The starting design is an antibody Fv directed at Rpo5, a subunit of archaeal DNA-directed RNA polymerase.

Target sequence: MPRKFDVLEHELVPKHVLLSKEEANRLLKAMGLKKSELPWIYSTDPVARALKAKPGDVIMIIRQSPTAGESVAFRLVMRG

Starting design: VH: QVQLQESGPGLVKPSETLSLTCTVSGFSISSYNLHWVRQAPGKGLEWLGVIRTNGATFYNTPFTSRLTISVDTSKNQFSLKLSSVTAADTAVYYCARLDNNVLYHWGQGTLVTVSS VL: EIVLTQSPDFQSVTPKEKVTITCRASQSVNINLHWYQQKPDQSPKLLIKHALLSASGIPSRFSGSGSGTDFTLTINSLEAEDAATYYCQQSKSGPWTFGQGTKLEIK

Co-folded model of the target and the binder:
């Protein structure tokens, strides 16, 4: 991981947060989602590797809009 | 370590312009969206606005005609100007930066009093 | 603009009790709701982000719950140092807004 240009810290890339098992279960339940319904991200993806995510983990993605609004999405980590 | 510090005059006369500077260290202001929040004495927090990395600004509705947020990347500083102030603008002013899209890093705040 | 209404405005509390503070949004903010603690003469401190995720270094007695329009901050086994004002804040839509605050005092 380059010290100066961390893919996770780049302002134009959405923020990615690796959730614990308990956090993922609680957040998905609060959103009315199941893991089986989530889009995928492979464990070999550079972002997943930077987070040290393993298959079965859930990553939360946070995007900001130009008007300061925020959207949240989730990805299931799959074996790549 | 990430640090933010507000500075500016503590007393401003009505109808004049309130001007504050936030000096930061531990990060480059060109890489993050930068926020101002204020708090009138004994009252709650009020979000004022943001300046984005591309220089675009978005201000809270009551302030769209009076507020300017700007950056000086050479000094690693950003500023707030609020024109035509009244006693209602008396507050502690905070500058803040996001971490994981949440206001995690705050300055200590500076009190500005608007009085004759 | 999304209005956040906290309840109660003020509560006098006893150490070791469970304290619950609510925040109601005028329209759905999904999980884009955050909680801050502010002690006298200090800047706000992030406690809970995205409704239920603890910020770094926050004691486990603080927890958040809810989604959509109804949110709760819970302090299990209150400690004297928890006397402060608590604010919810939404980041779903600009302008960002805060609740009016809930002041907790120790009996």
């Amino acid at each position: 991981m380059p010290r100066k240009f961390d893919v996770l810290e780049h302002e134009l890339v959405p923020k990615h947060v690796l959730l614990s098992k308990e956090e993922a279960n609680r957040l998905l339940k609060a959103m009315g989602l199941k893991k089986s319904e989530l889009p995928w991200i492979y464990s070999t993806d550079p972002v997943a590797r930077a987070l040290k995510a393993k298959p079965g983990d859930v990553i939360m993605i946070i995007r900001q809009s130009p008007t300061a609004g925020e959207s949240v999405a989730f990805r299931l980590v799959m074996r790549g | 370590q990430v640090q933010l510090q507000e500075s500016g005059p503590g007393l401003v006369k009505p109808s004049e312009t309130l001007s504050l500077t936030c000096t930061v260290s531990g990060f480059s202001i060109s890489s993050y969206n930068l926020h101002w929040v204020r708090q009138a004495p004994g009252k709650g927090l009020e979000w004022l606005g943001v300046i984005r990395t591309n220089g675009a600004t978005f201000y809270n509705t009551p302030f769209t005609s009076r507020l300017t947020i700007s950056v000086d990347t050479s000094k690693n500083q950003f500023s707030l100007k609020l024109s035509s102030v009244t006693a209602a603008d008396t507050a502690v002013y905070y500058c803040a930066r996001l971490d994981n899209n949440v206001l995690y890093h705050w300055g200590q705040g500076t009190l500005v009093t608007v009085s004759s | 603009e999304i209005v956040l209404t906290q309840s109660p405005d003020f509560q006098s509390v006893t150490p070791k009790e469970k304290v619950t503070i609510t925040c109601r949004a005028s329209q759905s903010v999904n999980i884009n709701l955050h909680w801050y603690q502010q002690k006298p003469d200090q800047s706000p401190k992030l406690l809970i982000k995205h409704a239920l995720l603890s910020a770094s270094g926050i004691p486990s007695r603080f927890s958040g719950s809810g989604s959509g329009t109804d949110f709760t901050l819970t302090i299990n086994s209150l400690e004297a140092e928890d006397a402060a004002t608590y604010y919810c804040q939404q980041s779903k839509s600009g302008p960002w807004t805060f609740g009016q605050g809930t002041k907790l005092e120790i009996k």

Numbering is sequential along each chain. Antibody residues are marked heavy or light, and unmarked residues belong to the target. All structures and effects on binding described here are computed, not measured.

Light Asn32, light Ser91 and light Lys92 hydrogen-bond to the backbone of Glu70, and light Trp96 to that of Ala68. Light Ile31, light Leu52 and light Leu53 cover the helical surface around Leu27. The heavy chain meets the stretch from Ile62 to Ala68.

The first mutant has tyrosine in place of heavy Asn33, serine in place of heavy Phe58, arginine in place of light Lys92 and valine in place of light Trp96. These substitutions seem to hurt predicted binding badly. No reliable pose emerges, so any cost of disturbing the original contacts with Gln64, Thr67 and Ala68 is conjecture.

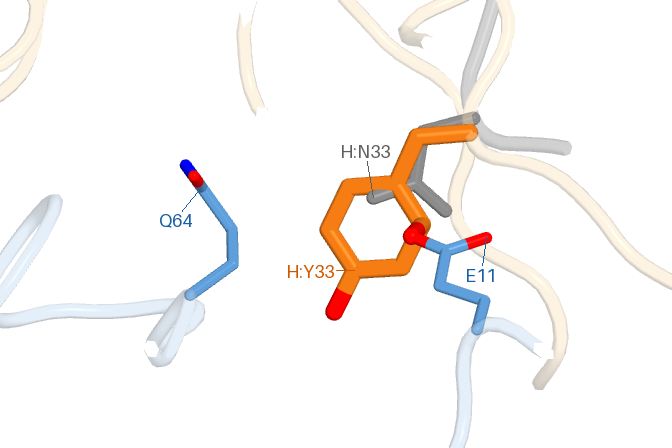
Tyrosine in place of heavy Asn33, with the old side chain gray, the new one orange, and target residues Glu11 and Gln64 blue. These views use one predicted model apiece and draw its polar contacts as dashes; a bond that most other predictions lack is treated as absent in the text.

The mutant bearing histidine in place of heavy Arg52, phenylalanine in place of heavy Asn101, alanine in place of light Leu52 and arginine in place of light Lys92 is predicted to engage Rpo5 more tightly, and becomes the template for further substitutions. The histidine bonds to the backbone of Pro66 rather than Ser65. The phenylalanine lies against Lys15 and Ile62, whose aliphatic carbons plausibly suit a nonpolar ring. The alanine keeps Arg26 but gives up Leu27.

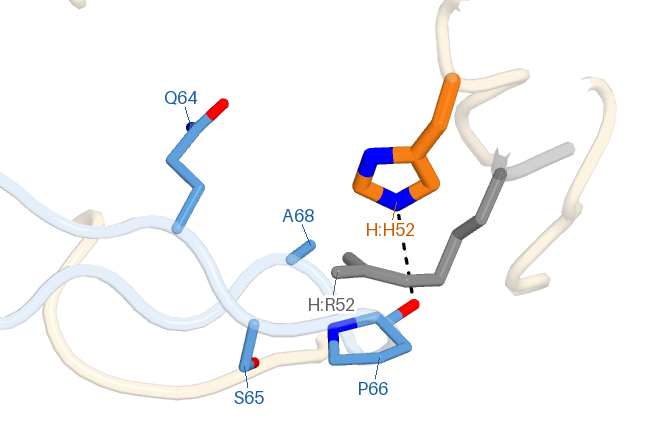
Histidine in place of heavy Arg52, with Ser65 and Pro66.

Lysine in place of heavy Thr53, asparagine in place of heavy Phe58, glutamine in place of light Ile31 and histidine in place of light Arg92 make predicted binding much weaker. The pose is uncertain, but glutamine may be too polar for the isoleucine's site on Met31, Val72 and Phe74.

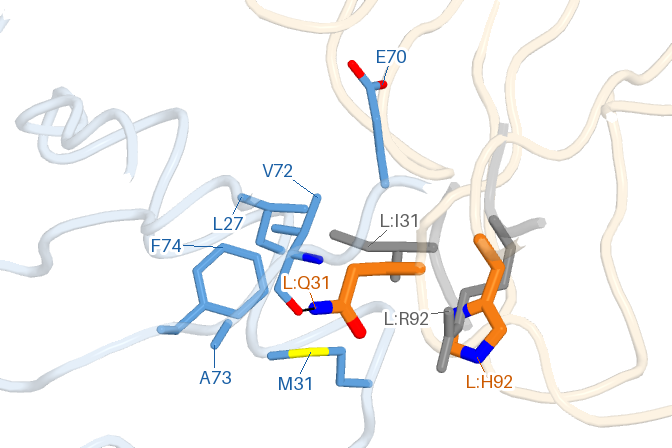
Glutamine in place of light Ile31 and histidine in place of light Arg92, with Met31, Glu70 and Phe74.

Aspartate in place of heavy Asn33, tyrosine in place of both heavy Phe58 and heavy Asn100, and arginine in place of light Trp96 seem to help modelled binding, and all enter the template. Heavy Tyr100 reaches Lys15, where asparagine had no lasting contact, which may explain the gain. The other positions retain Gln64, Thr67 and the Ala68 backbone as partners.

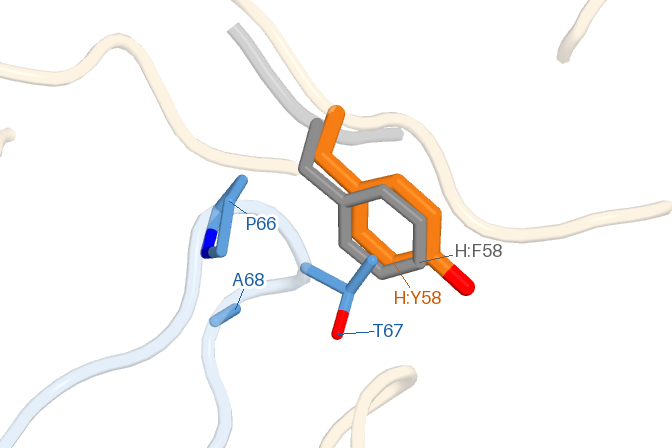
Tyrosine in place of heavy Phe58, with Pro66, Thr67 and Ala68.

With asparagine in place of heavy Tyr100, tyrosine in place of heavy Phe101, lysine in place of light Arg92 and tryptophan in place of light Arg96, the Fv is expected to bind far less tightly than the template. The shorter asparagine only grazes Lys15. Heavy Tyr101 picks up that residue, but both it and light Ser91 lack the earlier packing against Glu70.

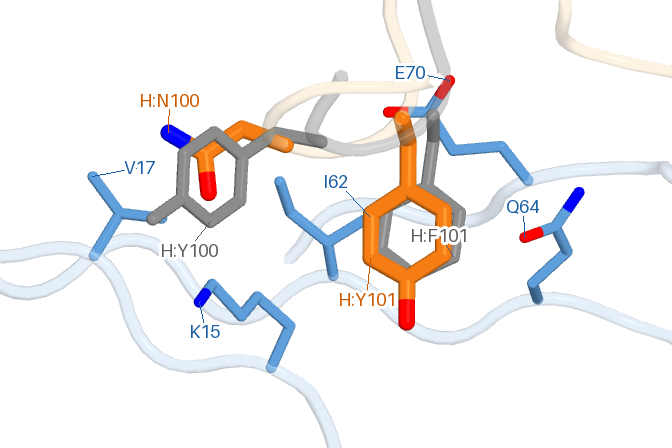
Asparagine in place of heavy Tyr100 and tyrosine in place of heavy Phe101, with Lys15, Ile62 and Glu70.

Tyrosine in place of heavy His52, isoleucine in place of heavy Tyr100, glycine in place of light Ser91 and serine in place of light Gly94 make computed binding far weaker. Hydrogen bonds to Pro66, Glu70 and Ala68 disappear, probably loosening the hold on this loop and strand. The isoleucine meets Val17 instead of Lys15.

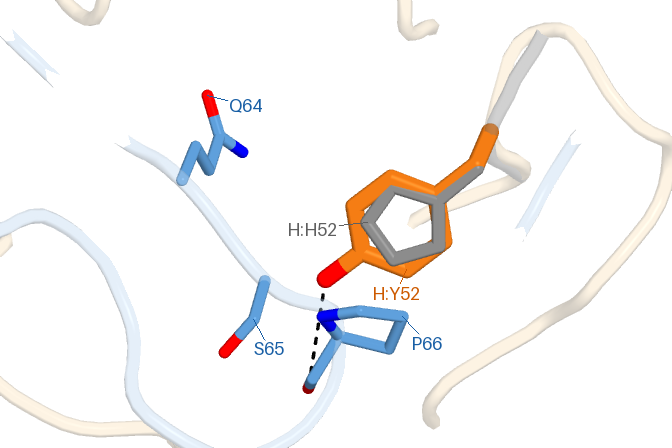
Tyrosine in place of heavy His52 near Pro66, with the old binder overlaid on the new pose.

Tyrosine in place of heavy Asp33, lysine in place of light His34, histidine in place of light Arg92 and leucine in place of light Gly94 appear to damage predicted binding severely. The tyrosine touches Gln64 without the aspartate's hydrogen bond, and the leucine meets Pro66. The Fv shifts, perhaps to accommodate the bulk, and heavy His52 loses its bond to Pro66.

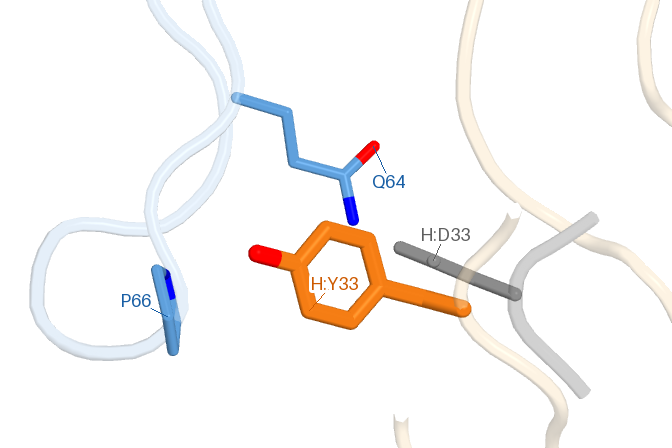
Tyrosine in place of heavy Asp33, with Gln64 and Pro66.

The mutant with histidine in place of heavy Tyr100, tyrosine in place of heavy Phe101, arginine in place of light Ser91 and alanine in place of light Gly94 is modelled as engaging less tightly than the template. The arginine gains a salt bridge to Glu70 and a hydrogen bond to Gln64, but lacks the serine's backbone pairing with Glu70. The histidine finds no stable partner.

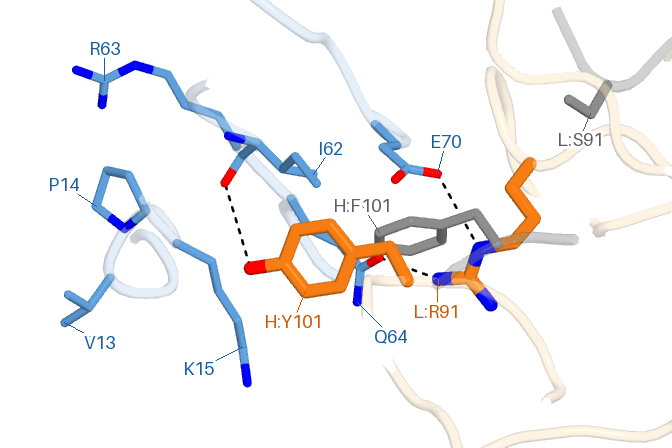
Tyrosine in place of heavy Phe101 and arginine in place of light Ser91, with Lys15, Gln64 and Glu70.

Threonine in place of heavy Tyr58, glutamine in place of light Ala52, asparagine in place of light Ser93 and serine in place of light Gly94 weaken expected binding greatly. The glutamine adds a backbone hydrogen bond to Arg26 and contact with Leu27. These gains on the helix apparently cannot offset the lost ring packing on Thr67 and lost contacts with Ala68.

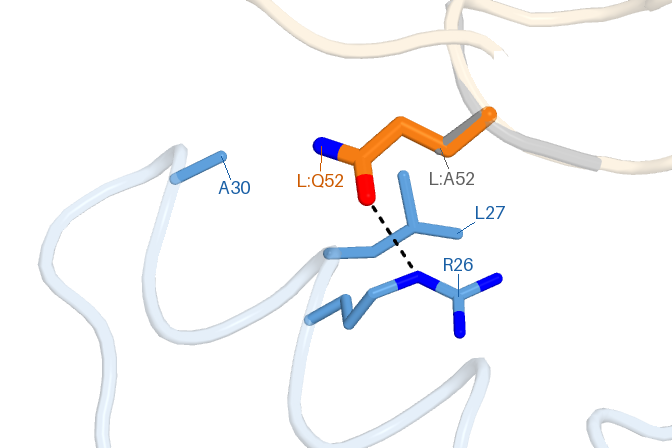
Glutamine in place of light Ala52 near Arg26 and Leu27, with the old binder overlaid on the new pose.

Tyrosine in place of heavy Phe101, asparagine in place of light Ser91, and methionine in place of both light Arg92 and light Gly94 seem very harmful to predicted binding. Light Met94 reaches Thr67, but light Met92 does not pair with the Glu70 backbone, and light Asn91 keeps only the backbone part of the serine's hydrogen bonding. Light Arg96 also releases Ala68.

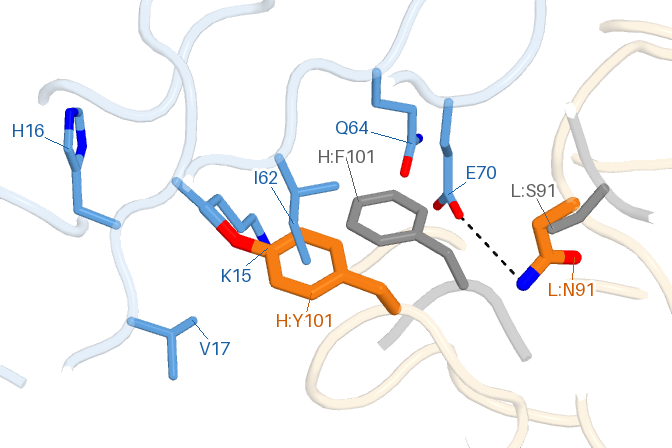
Tyrosine in place of heavy Phe101 and asparagine in place of light Ser91, with Lys15, Ile62 and Glu70.

Bearing serine in place of both heavy Asp33 and light Gly94, tyrosine in place of heavy His52 and leucine in place of light Ala52, the Fv is predicted to hold Rpo5 much less tightly than the template. Heavy Ser33 bonds to Glu11 rather than Gln64, and the leucine regains Leu27. Contacts with Pro66, Thr67 and Ala68 fall away, again suggesting that gains elsewhere do not replace this loop.

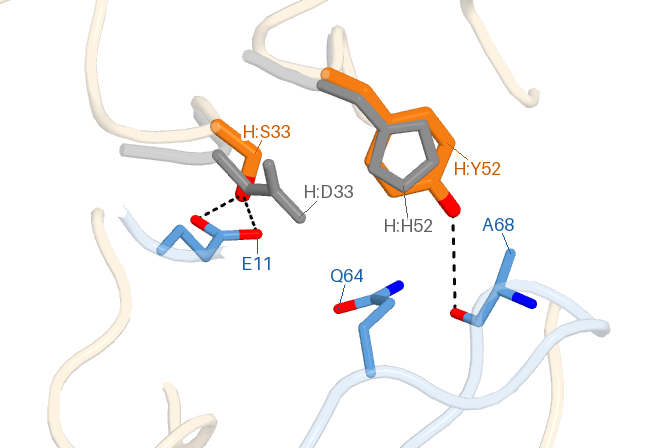
Tyrosine in place of heavy His52 and serine in place of heavy Asp33 near Glu11 and Gln64, with the old binder overlaid on the new pose.

Threonine in place of both heavy Ser30 and heavy Phe101, alanine in place of heavy Val102 and leucine in place of light His50 make predicted binding stronger, and this mutant becomes the template. The leucine trades a hydrogen bond to Glu70 for nonpolar contact with Met60. Heavy Thr101 still meets Ile62 and Glu70, and its smaller size may help heavy Tyr100 reach Ile62 and light Arg96 form a salt bridge with Glu70. Heavy Thr30 and heavy Ala102 make no persistent contact.

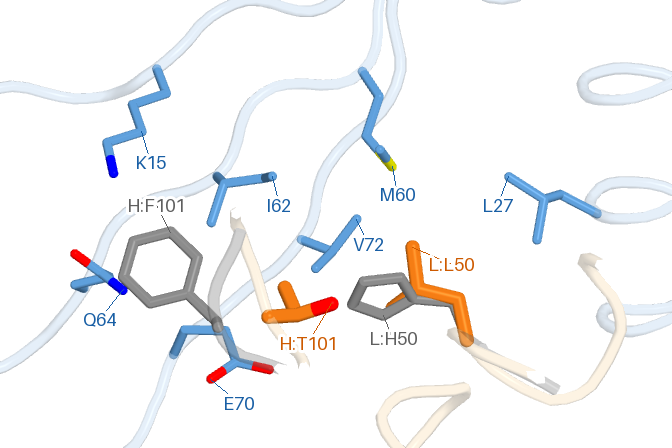
Threonine in place of heavy Phe101 and leucine in place of light His50, with Met60, Ile62 and Glu70.

Aspartate in place of both heavy His52 and light Ser93, phenylalanine in place of heavy Tyr58 and methionine in place of light Ser91 seem to hurt computed binding. The pose moves, and hydrogen bonds to Pro66, Ala68 and Glu70 are lost. Heavy Asp33 ends up near Glu70, where the like charges presumably repel.

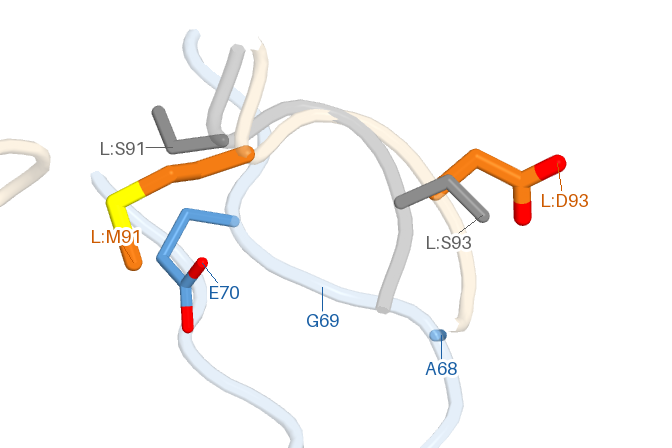
Methionine in place of light Ser91 and aspartate in place of light Ser93, with Ala68, Gly69 and Glu70.

The mutant carrying methionine in place of heavy Tyr58, isoleucine in place of heavy Leu98, and phenylalanine in place of both heavy Tyr100 and light Asn32 is expected to engage far less tightly than the template. Light Phe32 packs broadly around Glu70, but its ring cannot reproduce the amide's hydrogen bonds, and light Ser91 loses its backbone pairing. Heavy Phe100 drops Lys15, while the methionine only brushes Thr67.

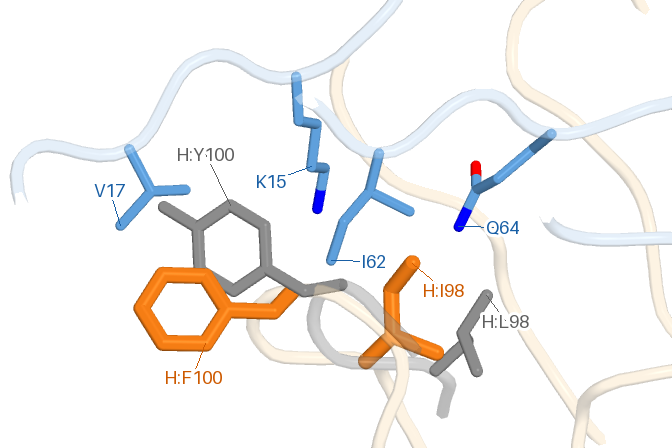
Phenylalanine in place of heavy Tyr100 and isoleucine in place of heavy Leu98, with Lys15, Val17, Ile62 and Gln64.

Aspartate in place of heavy Thr101, valine in place of light Leu50, arginine in place of light Ser91 and glycine in place of light Ser93 make modelled binding much weaker. The aspartate loses contact, plausibly because a negative charge suits neither Ile62 nor Glu70, and the valine meets Leu27 instead of Met60. Light Arg91 forms a salt bridge with Glu70, but light Arg96 loses its own and light Arg92 loses its backbone bond.

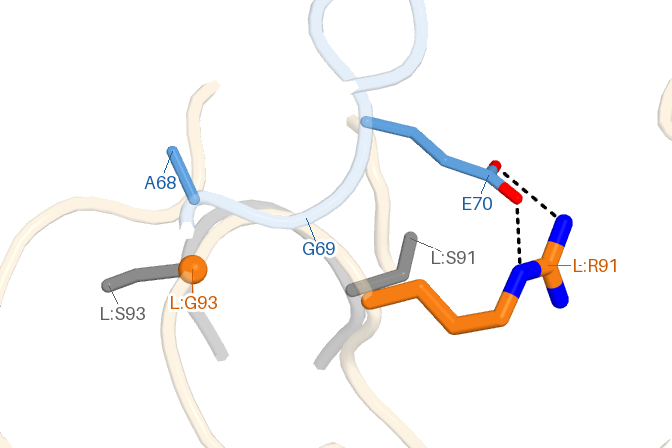
Arginine in place of light Ser91 and glycine in place of light Ser93, with Ala68, Gly69 and Glu70.

The best design is the twelfth mutant, which includes the gains of the second and fourth and is predicted to bind far better than the start, in a confidently modelled pose. Its heavy chain has acquired Thr30, Asp33, His52, Tyr58, Tyr100, Thr101 and Ala102, and its light chain Leu50, Ala52, Arg92 and Arg96.

Final design: VH: QVQLQESGPGLVKPSETLSLTCTVSGFSITSYDLHWVRQAPGKGLEWLGVIHTNGATYYNTPFTSRLTISVDTSKNQFSLKLSSVTAADTAVYYCARLDYTALYHWGQGTLVTVSS VL: EIVLTQSPDFQSVTPKEKVTITCRASQSVNINLHWYQQKPDQSPKLLIKLAALSASGIPSRFSGSGSGTDFTLTINSLEAEDAATYYCQQSRSGPRTFGQGTKLEIK

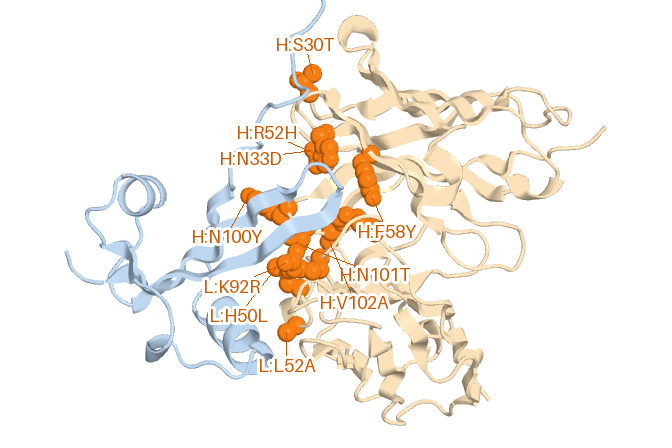
The final complex, with Rpo5 pale blue, the Fv pale orange and the substituted side chains as orange spheres.

Because substitutions always come in groups, preferences at single positions are inferences. The predictions favor a polar network around Glu70, with asparagine at light 32, serine at light 91, backbone pairing from light 91 and 92, and arginine at light 96, which also bonds to Ala68. On the adjoining loop they favor a hydrogen-bonding histidine at heavy 52 against Pro66, an aromatic ring at heavy 58 against Thr67, and heavy Trp47 against Ala68. Tyrosine at heavy 100 and a compact threonine at heavy 101 cover Lys15, Val17 and Ile62, while aliphatic side chains at light 31, 50 and 53 cover Met31, Phe74, Met60 and Leu27.

The predictions disfavor mutants that replace light Ser91 or light Gly94, put tyrosine at heavy 33, 52 or 101, remove the ring at heavy 58, or bring negative charge close to Glu70. New contacts do not appear to pay when they cost hydrogen bonds to the target backbone from Pro66 to Glu70.